Designing a minibinder against a DUF4326 domain protein

The target is a DUF4326 domain-containing protein from Pseudomonadota.

Target sequence: MNEPTTPFRVQLRRTKGWRMPPNTVKVDRSTRWGNPHPLDAYPREWPVDERRQRAQADFRADLEAGRLDFTAADVRRELWGKNLACWCPLPKPGESDDCHAAVLLEIAGSAGSDLAPQAQKRPDSQDRTTDQ

Starting minibinder: MKLTYEDLLDFVENYVKAYDKDEFYEFIDEILVKTGYESNENFDKYQDEVNEMVDKIGKEFGYV

Computed backbone of the complex, before any changes:
Amino acid sequence: MNEPTTPFRVQLRRTKGWRMPPNTVKVDRSTRWGNPHPLDAYPREWPVDERRQRAQADFRADLEAGRLDFTAADVRRELWGKNLACWCPLPKPGESDDCHAAVLLEIAGSAGSDLAPQAQKRPDSQDRTTDQ
Amino acid sequence: MKLTYEDLLDFVENYVKAYDKDEFYEFIDEILVKTGYESNENFDKYQDEVNEMVDKIGKEFGYV
Repeated sequence: MNEPTTPFRVQLRRTKGWRMPPNTVKVDRSTRWGNPHPLDAYPREWPVDERRQRAQADFRADLEAGRLDFTAADVRRELWGKNLACWCPLPKPGESDDCHAAVLLEIAGSAGSDLAPQAQKRPDSQDRTTDQ
Repeated sequence: MKLTYEDLLDFVENYVKAYDKDEFYEFIDEILVKTGYESNENFDKYQDEVNEMVDKIGKEFGYV
């Protein structure tokens, strides 16, 4: 079986004719994977982009601290190889993605992501010199 | 079981505090799924049926 291409972030849409791409999982607040930090929890004088960045950072901190109903291991097991969809706008060219889905993509796509005590060999031998 | 359109308007008016269109979609989708109006497993199947309603609500509250 071919490994999937690098998974990417999808913006959910309700425009006519839009369909979720194949191999894509919703990770918005309607699912267990959602970011529990709404933007209105942050000072209203902040620009919306700054609030999104802080909500993403708080999501990452929660995941790392074990405060969510799922763990990094759950993310790797269930979301590996999947595109992840949320309502957040996609970043402009050259900008980082402020969505928590980017944190999930990072964790799911990295063999060393975030197994704090990684004792095992990585499942894919990415240390092979096959990058071509 | 099924929310009426008026129930959904009332919920959006009283509980949704979105800053922009994208956050509005997230809040409304959360409500639609939790109340059984829509299913994540069949999101594409329901999408055409609910899009007109969501667009109408979004325009009513100035999000869309």

All structures and binding outcomes here are computed, not measured.

The first candidate is Glu26Tyr, in the binder's second helix, where the glutamate rests against target Asp28, Arg29 and Trp87 and hydrogen-bonds to the Arg29 backbone. The calculation strongly disfavors it. No reliable bound arrangement emerges, perhaps because a ring cannot fit this site or reproduce the backbone bond.

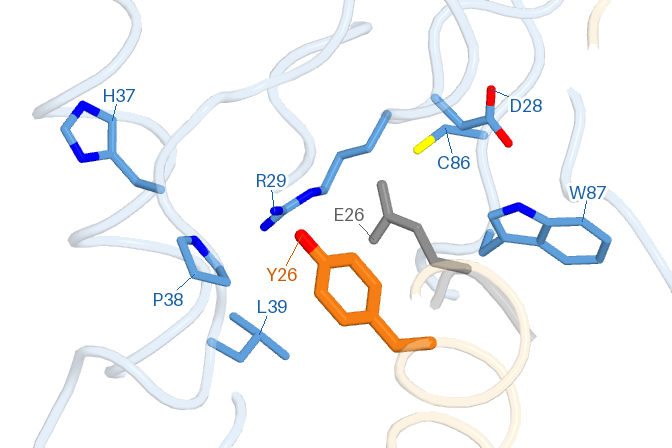
Glu26Tyr near target Asp28, Arg29 and Trp87, with the old side chain gray, the new one orange and target residues blue. The close-ups each come from a single predicted structure, whose polar contacts are dashed; only those that persist from model to model count as bonds in the text.

A turn along the helix, Glu30Arg reverses a charge that forms a salt bridge with target Arg29. This candidate is disfavored. The arginine touches target Arg29 and Ser30, but like charges now replace an attractive pair, the likely cost. Binder Glu23 also loses its hydrogen bond to the target's Leu39 backbone.

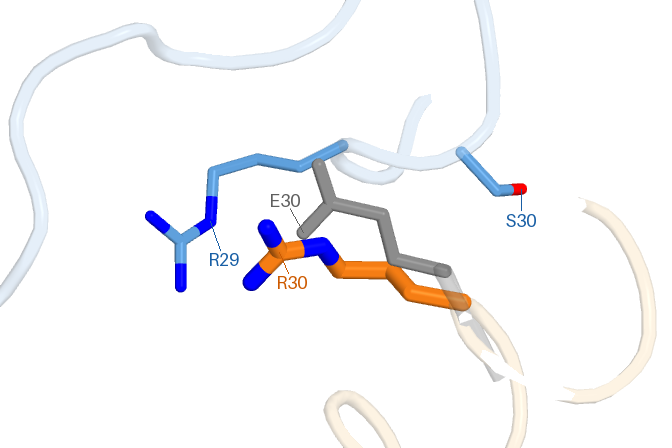
Glu30Arg beside target Arg29 and Ser30.

Tyr19Phe removes the hydroxyl from a binder loop residue lying against target Leu39, Val48 and Arg51. It is heavily disfavored, and the binder's placement becomes uncertain. The hydroxyl may matter, although the tyrosine shows no hydrogen bond to the target that would explain this.

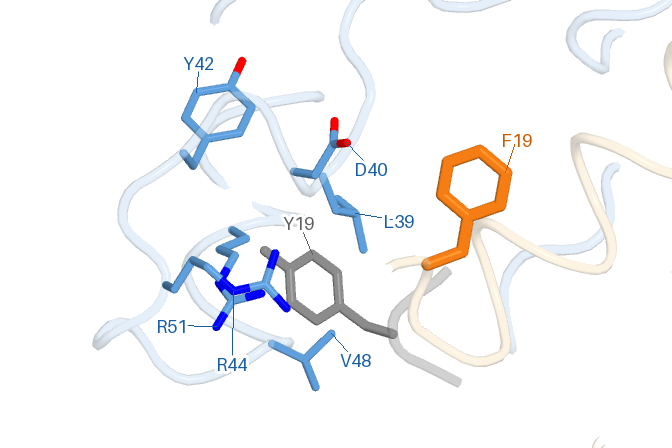
Tyr19Phe overlaid on the baseline complex, near target Leu39, Val48 and Arg51.

In the binder's third helix, Asp48Tyr replaces the salt-bridge partner of target Arg19. The calculation is indifferent, so the baseline, the best design so far, stands. The tyrosine leans on target Lys16, possibly offsetting the lost bridge, while binder Val54 leaves target Arg14.

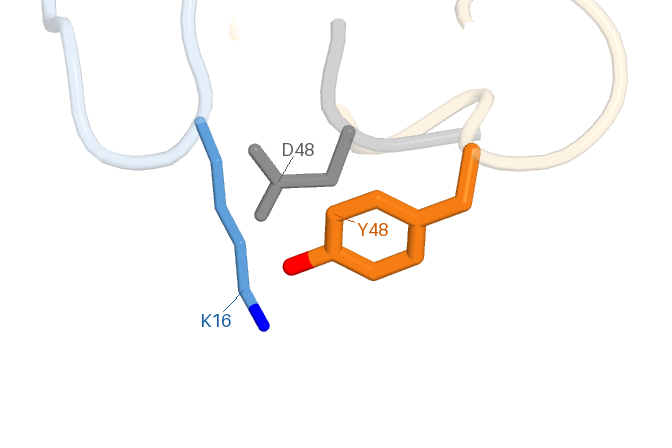
Asp48Tyr beside target Lys16, with the earlier binder overlaid on the new complex.

Glu26Phe returns to the glutamate nestled among target Asp28, Arg29 and Trp87. It is strongly disfavored, with no trustworthy model of the complex. Rings with and without a hydroxyl fare alike, suggesting that the site needs glutamate's slimmer shape or its carboxylate.

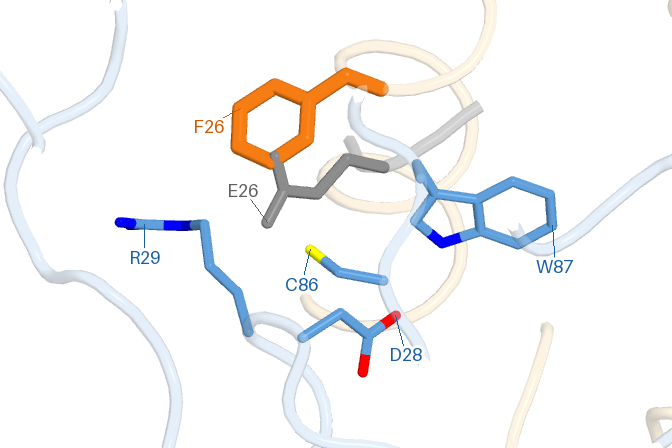
Glu26Phe near target Asp28, Arg29 and Trp87.

Gln47Leu alters a third-helix residue that hydrogen-bonds to the backbone of target Arg13 and Trp18. The calculation disfavors it by a wide margin and cannot place the binder with confidence. Leucine is similar in size but has no amide, so it probably leaves those backbone groups unsatisfied.

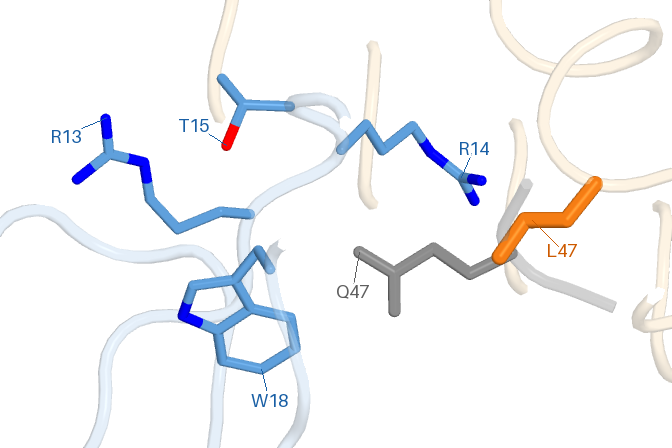
Gln47Leu near target Arg13, Arg14 and Trp18.

Glu38Tyr, in the loop between the binder's second and third helices, replaces a glutamate paired with target Arg14. This candidate is strongly disfavored and yields no dependable complex. Losing the salt bridge may be more than this version of the binder can absorb.

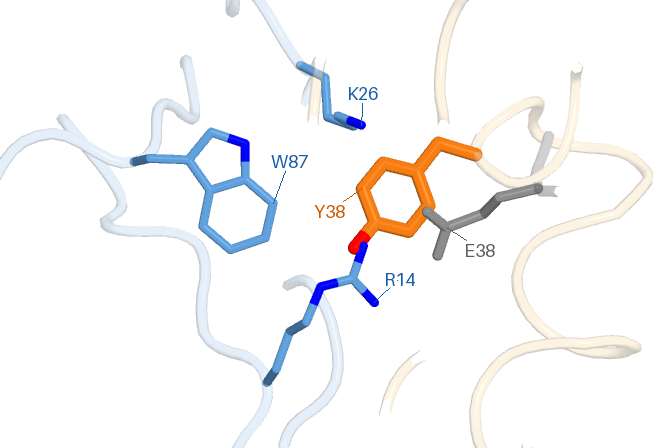
Glu38Tyr overlaid on the baseline complex, near target Arg14, Lys26 and Trp87.

Early in the second helix, Asp22Val changes a residue that hydrogen-bonds to target Gln11 and touches Pro89. It is neither favored nor disfavored, and is not kept. Valine settles against target Trp87, Cys88 and Pro89. That packing may balance the loss of the hydrogen bond and of binder contacts with target Arg19 and Arg14.

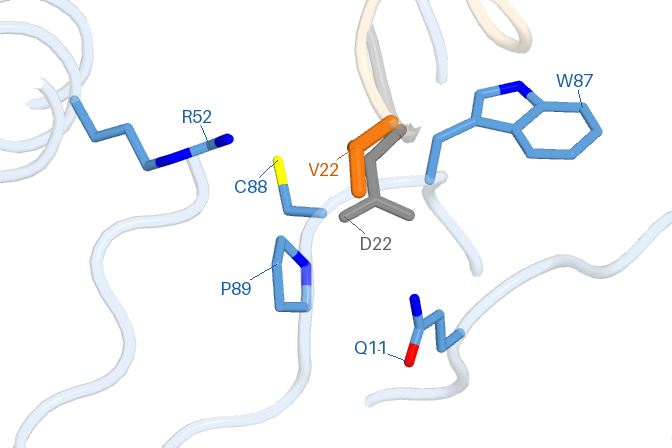
Asp22Val among target Gln11, Trp87, Cys88 and Pro89.

Asp22Tyr puts a ring in place of the same aspartate, next to target Gln11 and Pro89. The calculation favors it, and it becomes the baseline. Tyrosine keeps only the Pro89 contact. Aromatic rings often stack well on proline, which could give it an edge over valine, though the contacts alone do not establish this.

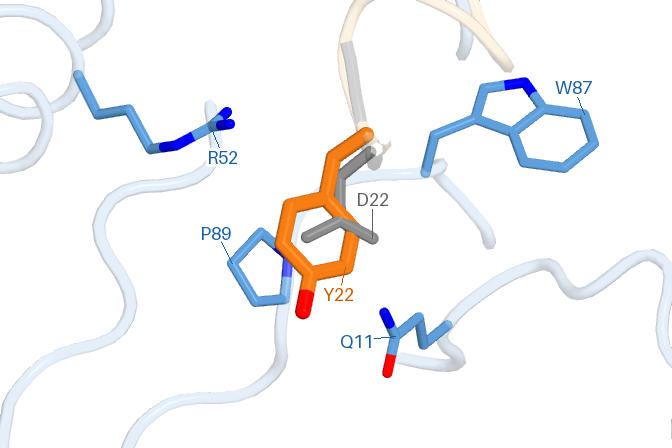
Asp22Tyr near target Gln11, Trp87 and Pro89.

Val33Leu lengthens a second-helix side chain that sits against target Ser30. The result is sharply disfavored. Leucine only grazes target Lys26 and Ser30, binder Asn40 loses its hydrogen bonds to Ser30, and binder Glu30 no longer packs against target Arg29. The extra bulk seems to disturb a close fit.

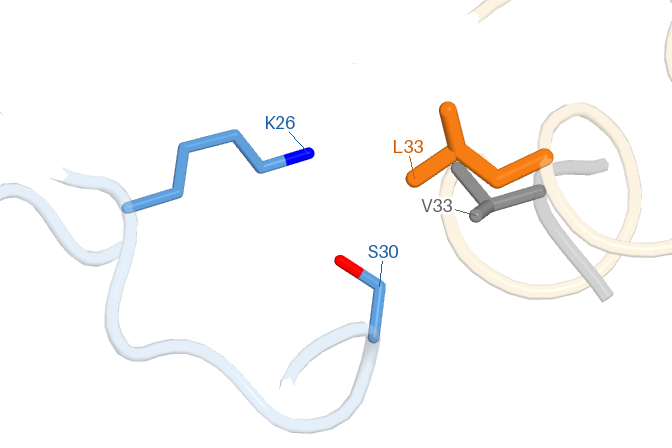
Val33Leu beside target Lys26 and Ser30.

Phe27Lys introduces a positive charge where the second helix rests on target Arg29. The calculation rates it level with the baseline, which stays. Lysine forms a salt bridge with target Asp40, but binder Glu23 comes near that same acid and loses its bond to the target's Leu39 backbone. These effects may cancel.

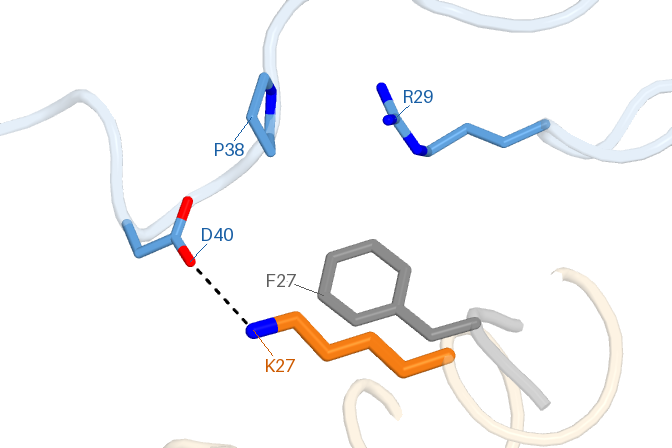
Phe27Lys near target Arg29, Pro38 and Asp40.

Tyr19Met offers a flexible, nonpolar replacement for the ring on target Leu39, Val48 and Arg51. It is strongly disfavored. Methionine finds no lasting contact, and although binder Tyr15 gains a hydrogen bond to target Asp40, binder Glu23 and Phe27 lose interactions with target Leu39 and Arg29. As with phenylalanine, hydrophobicity alone appears insufficient.

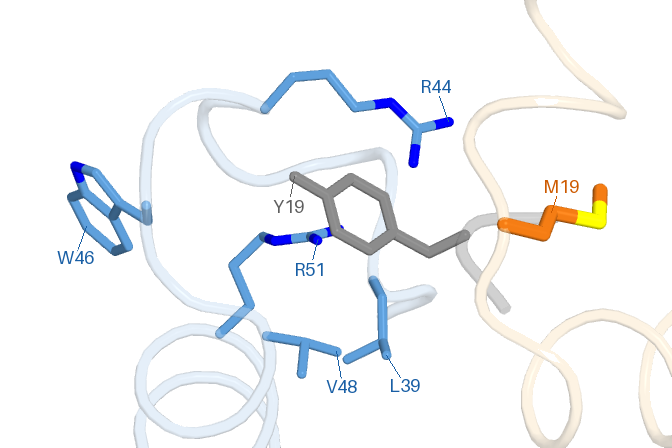
Tyr19Met near target Leu39, Val48 and Arg51.

Tyr19Ser shrinks that tyrosine, still lying on target Leu39, Val48 and Arg51, to a small polar residue. This substitution is favored and joins Asp22Tyr in the baseline. Serine touches Leu39 and hydrogen-bonds to Arg51. Tyrosine and serine share a hydroxyl that phenylalanine and methionine lack, so polarity may matter more here than bulk.

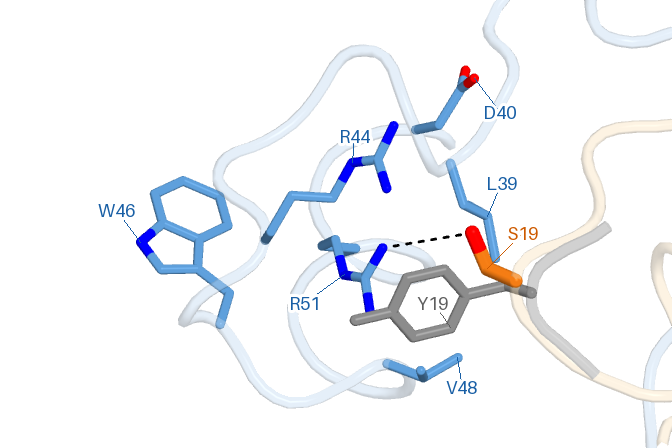
Tyr19Ser near target Leu39, Val48 and Arg51.

Asp29Lys reverses a second-helix charge that bridges target Arg14 and Lys26, touches Trp87 and lies near Asp28. The calculation strongly disfavors it, giving no credible bound model. Repulsion from the basic residues probably outweighs any attraction to Asp28.

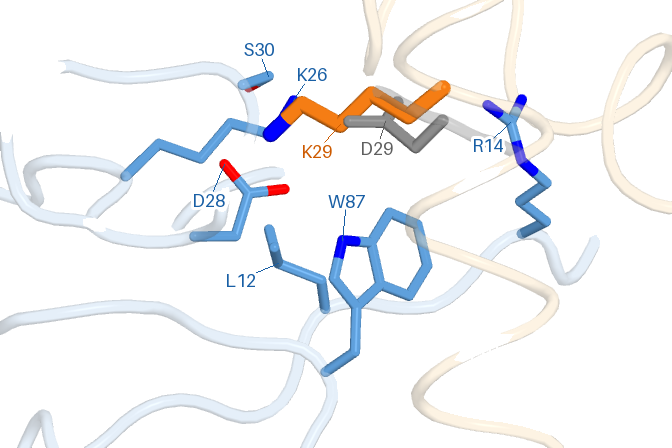
Asp29Lys overlaid on the baseline complex, near target Arg14, Lys26, Asp28 and Trp87.

Glu23Asp keeps the charge but shortens the side chain that touches target Leu39 and hydrogen-bonds to its backbone. It is disfavored by a large margin. Aspartate holds no consistent contact, and the binder shifts. Binder Ser19 parts from target Leu39 and Arg51, and binder Asp20 from target Arg52, although binder Asp48 gains a bridge to target Arg19. Glutamate's reach appears essential.

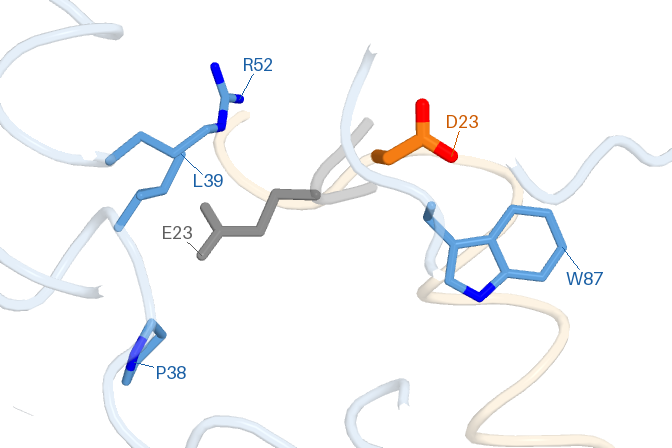
Glu23Asp near target Pro38, Leu39 and Arg52.

Phe27Asp places an acid where the ring meets target Arg29. The calculation shows no real preference, and phenylalanine stays. Both the aspartate and binder Glu26 form salt bridges with Arg29, while binder Ser19 slips off target Leu39. Since a ring and either charge perform similarly, this position seems permissive.

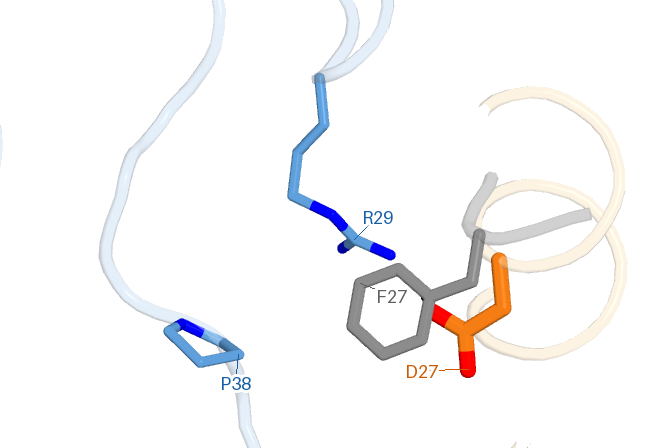
Phe27Asp beside target Arg29 and Pro38.

Glu38Tyr again replaces the salt-bridge partner of target Arg14, now in a baseline carrying Tyr19Ser/Asp22Tyr. This time it is favored by the calculation and kept. The tyrosine hydrogen-bonds to Arg14, as does binder Gln47, while binder Asp29 gives up its bridge to that arginine. Binder Asp48 also bonds to the target's Gly17 backbone. The other substitutions may steady the complex enough to permit this rearrangement, though the contacts do not show how. A substitution's effect can depend on the sequence around it.

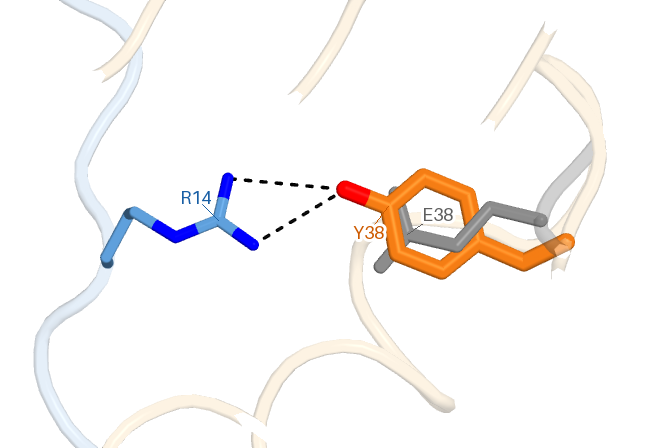
Glu38Tyr beside target Arg14.

The best design overall carries Tyr19Ser/Asp22Tyr/Glu38Tyr. It is strongly favored over the starting minibinder, and its interface is predicted with confidence.

Final minibinder: MKLTYEDLLDFVENYVKASDKYEFYEFIDEILVKTGYYSNENFDKYQDEVNEMVDKIGKEFGYV

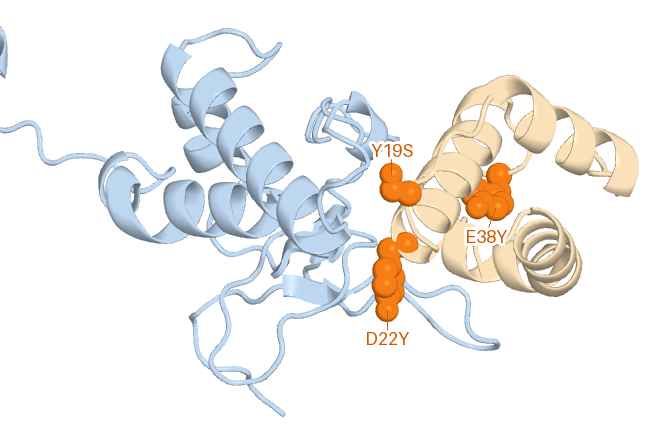
The final complex, with the target pale blue, the binder pale orange and the substituted side chains as orange spheres.

For this target, the predictions favor acids facing its basic residues and polar side chains that reach its backbone. On the binder, that means Asp29 against target Lys26 and Glu30 against target Arg29, with Glu23, Glu26 and Gln47 bonding to the backbone at target Leu39, Arg29 and Arg13, respectively. They also favor a compact Val33 against target Ser30, Ser19 by target Arg51, Tyr22 on target Pro89 and, with those last two in place, Tyr38 at target Arg14. Binder Tyr25, Asn40, Phe43, Asp44 and Asn51 contribute modelled contacts too, but their importance is untested.

Binder positions 27 and 48 tolerate the substitutions tried. The predictions argue against positive charge at binder positions 29 and 30, rings at 26, a shorter acid at 23, extra bulk at 33 and purely nonpolar side chains at 19 and 47.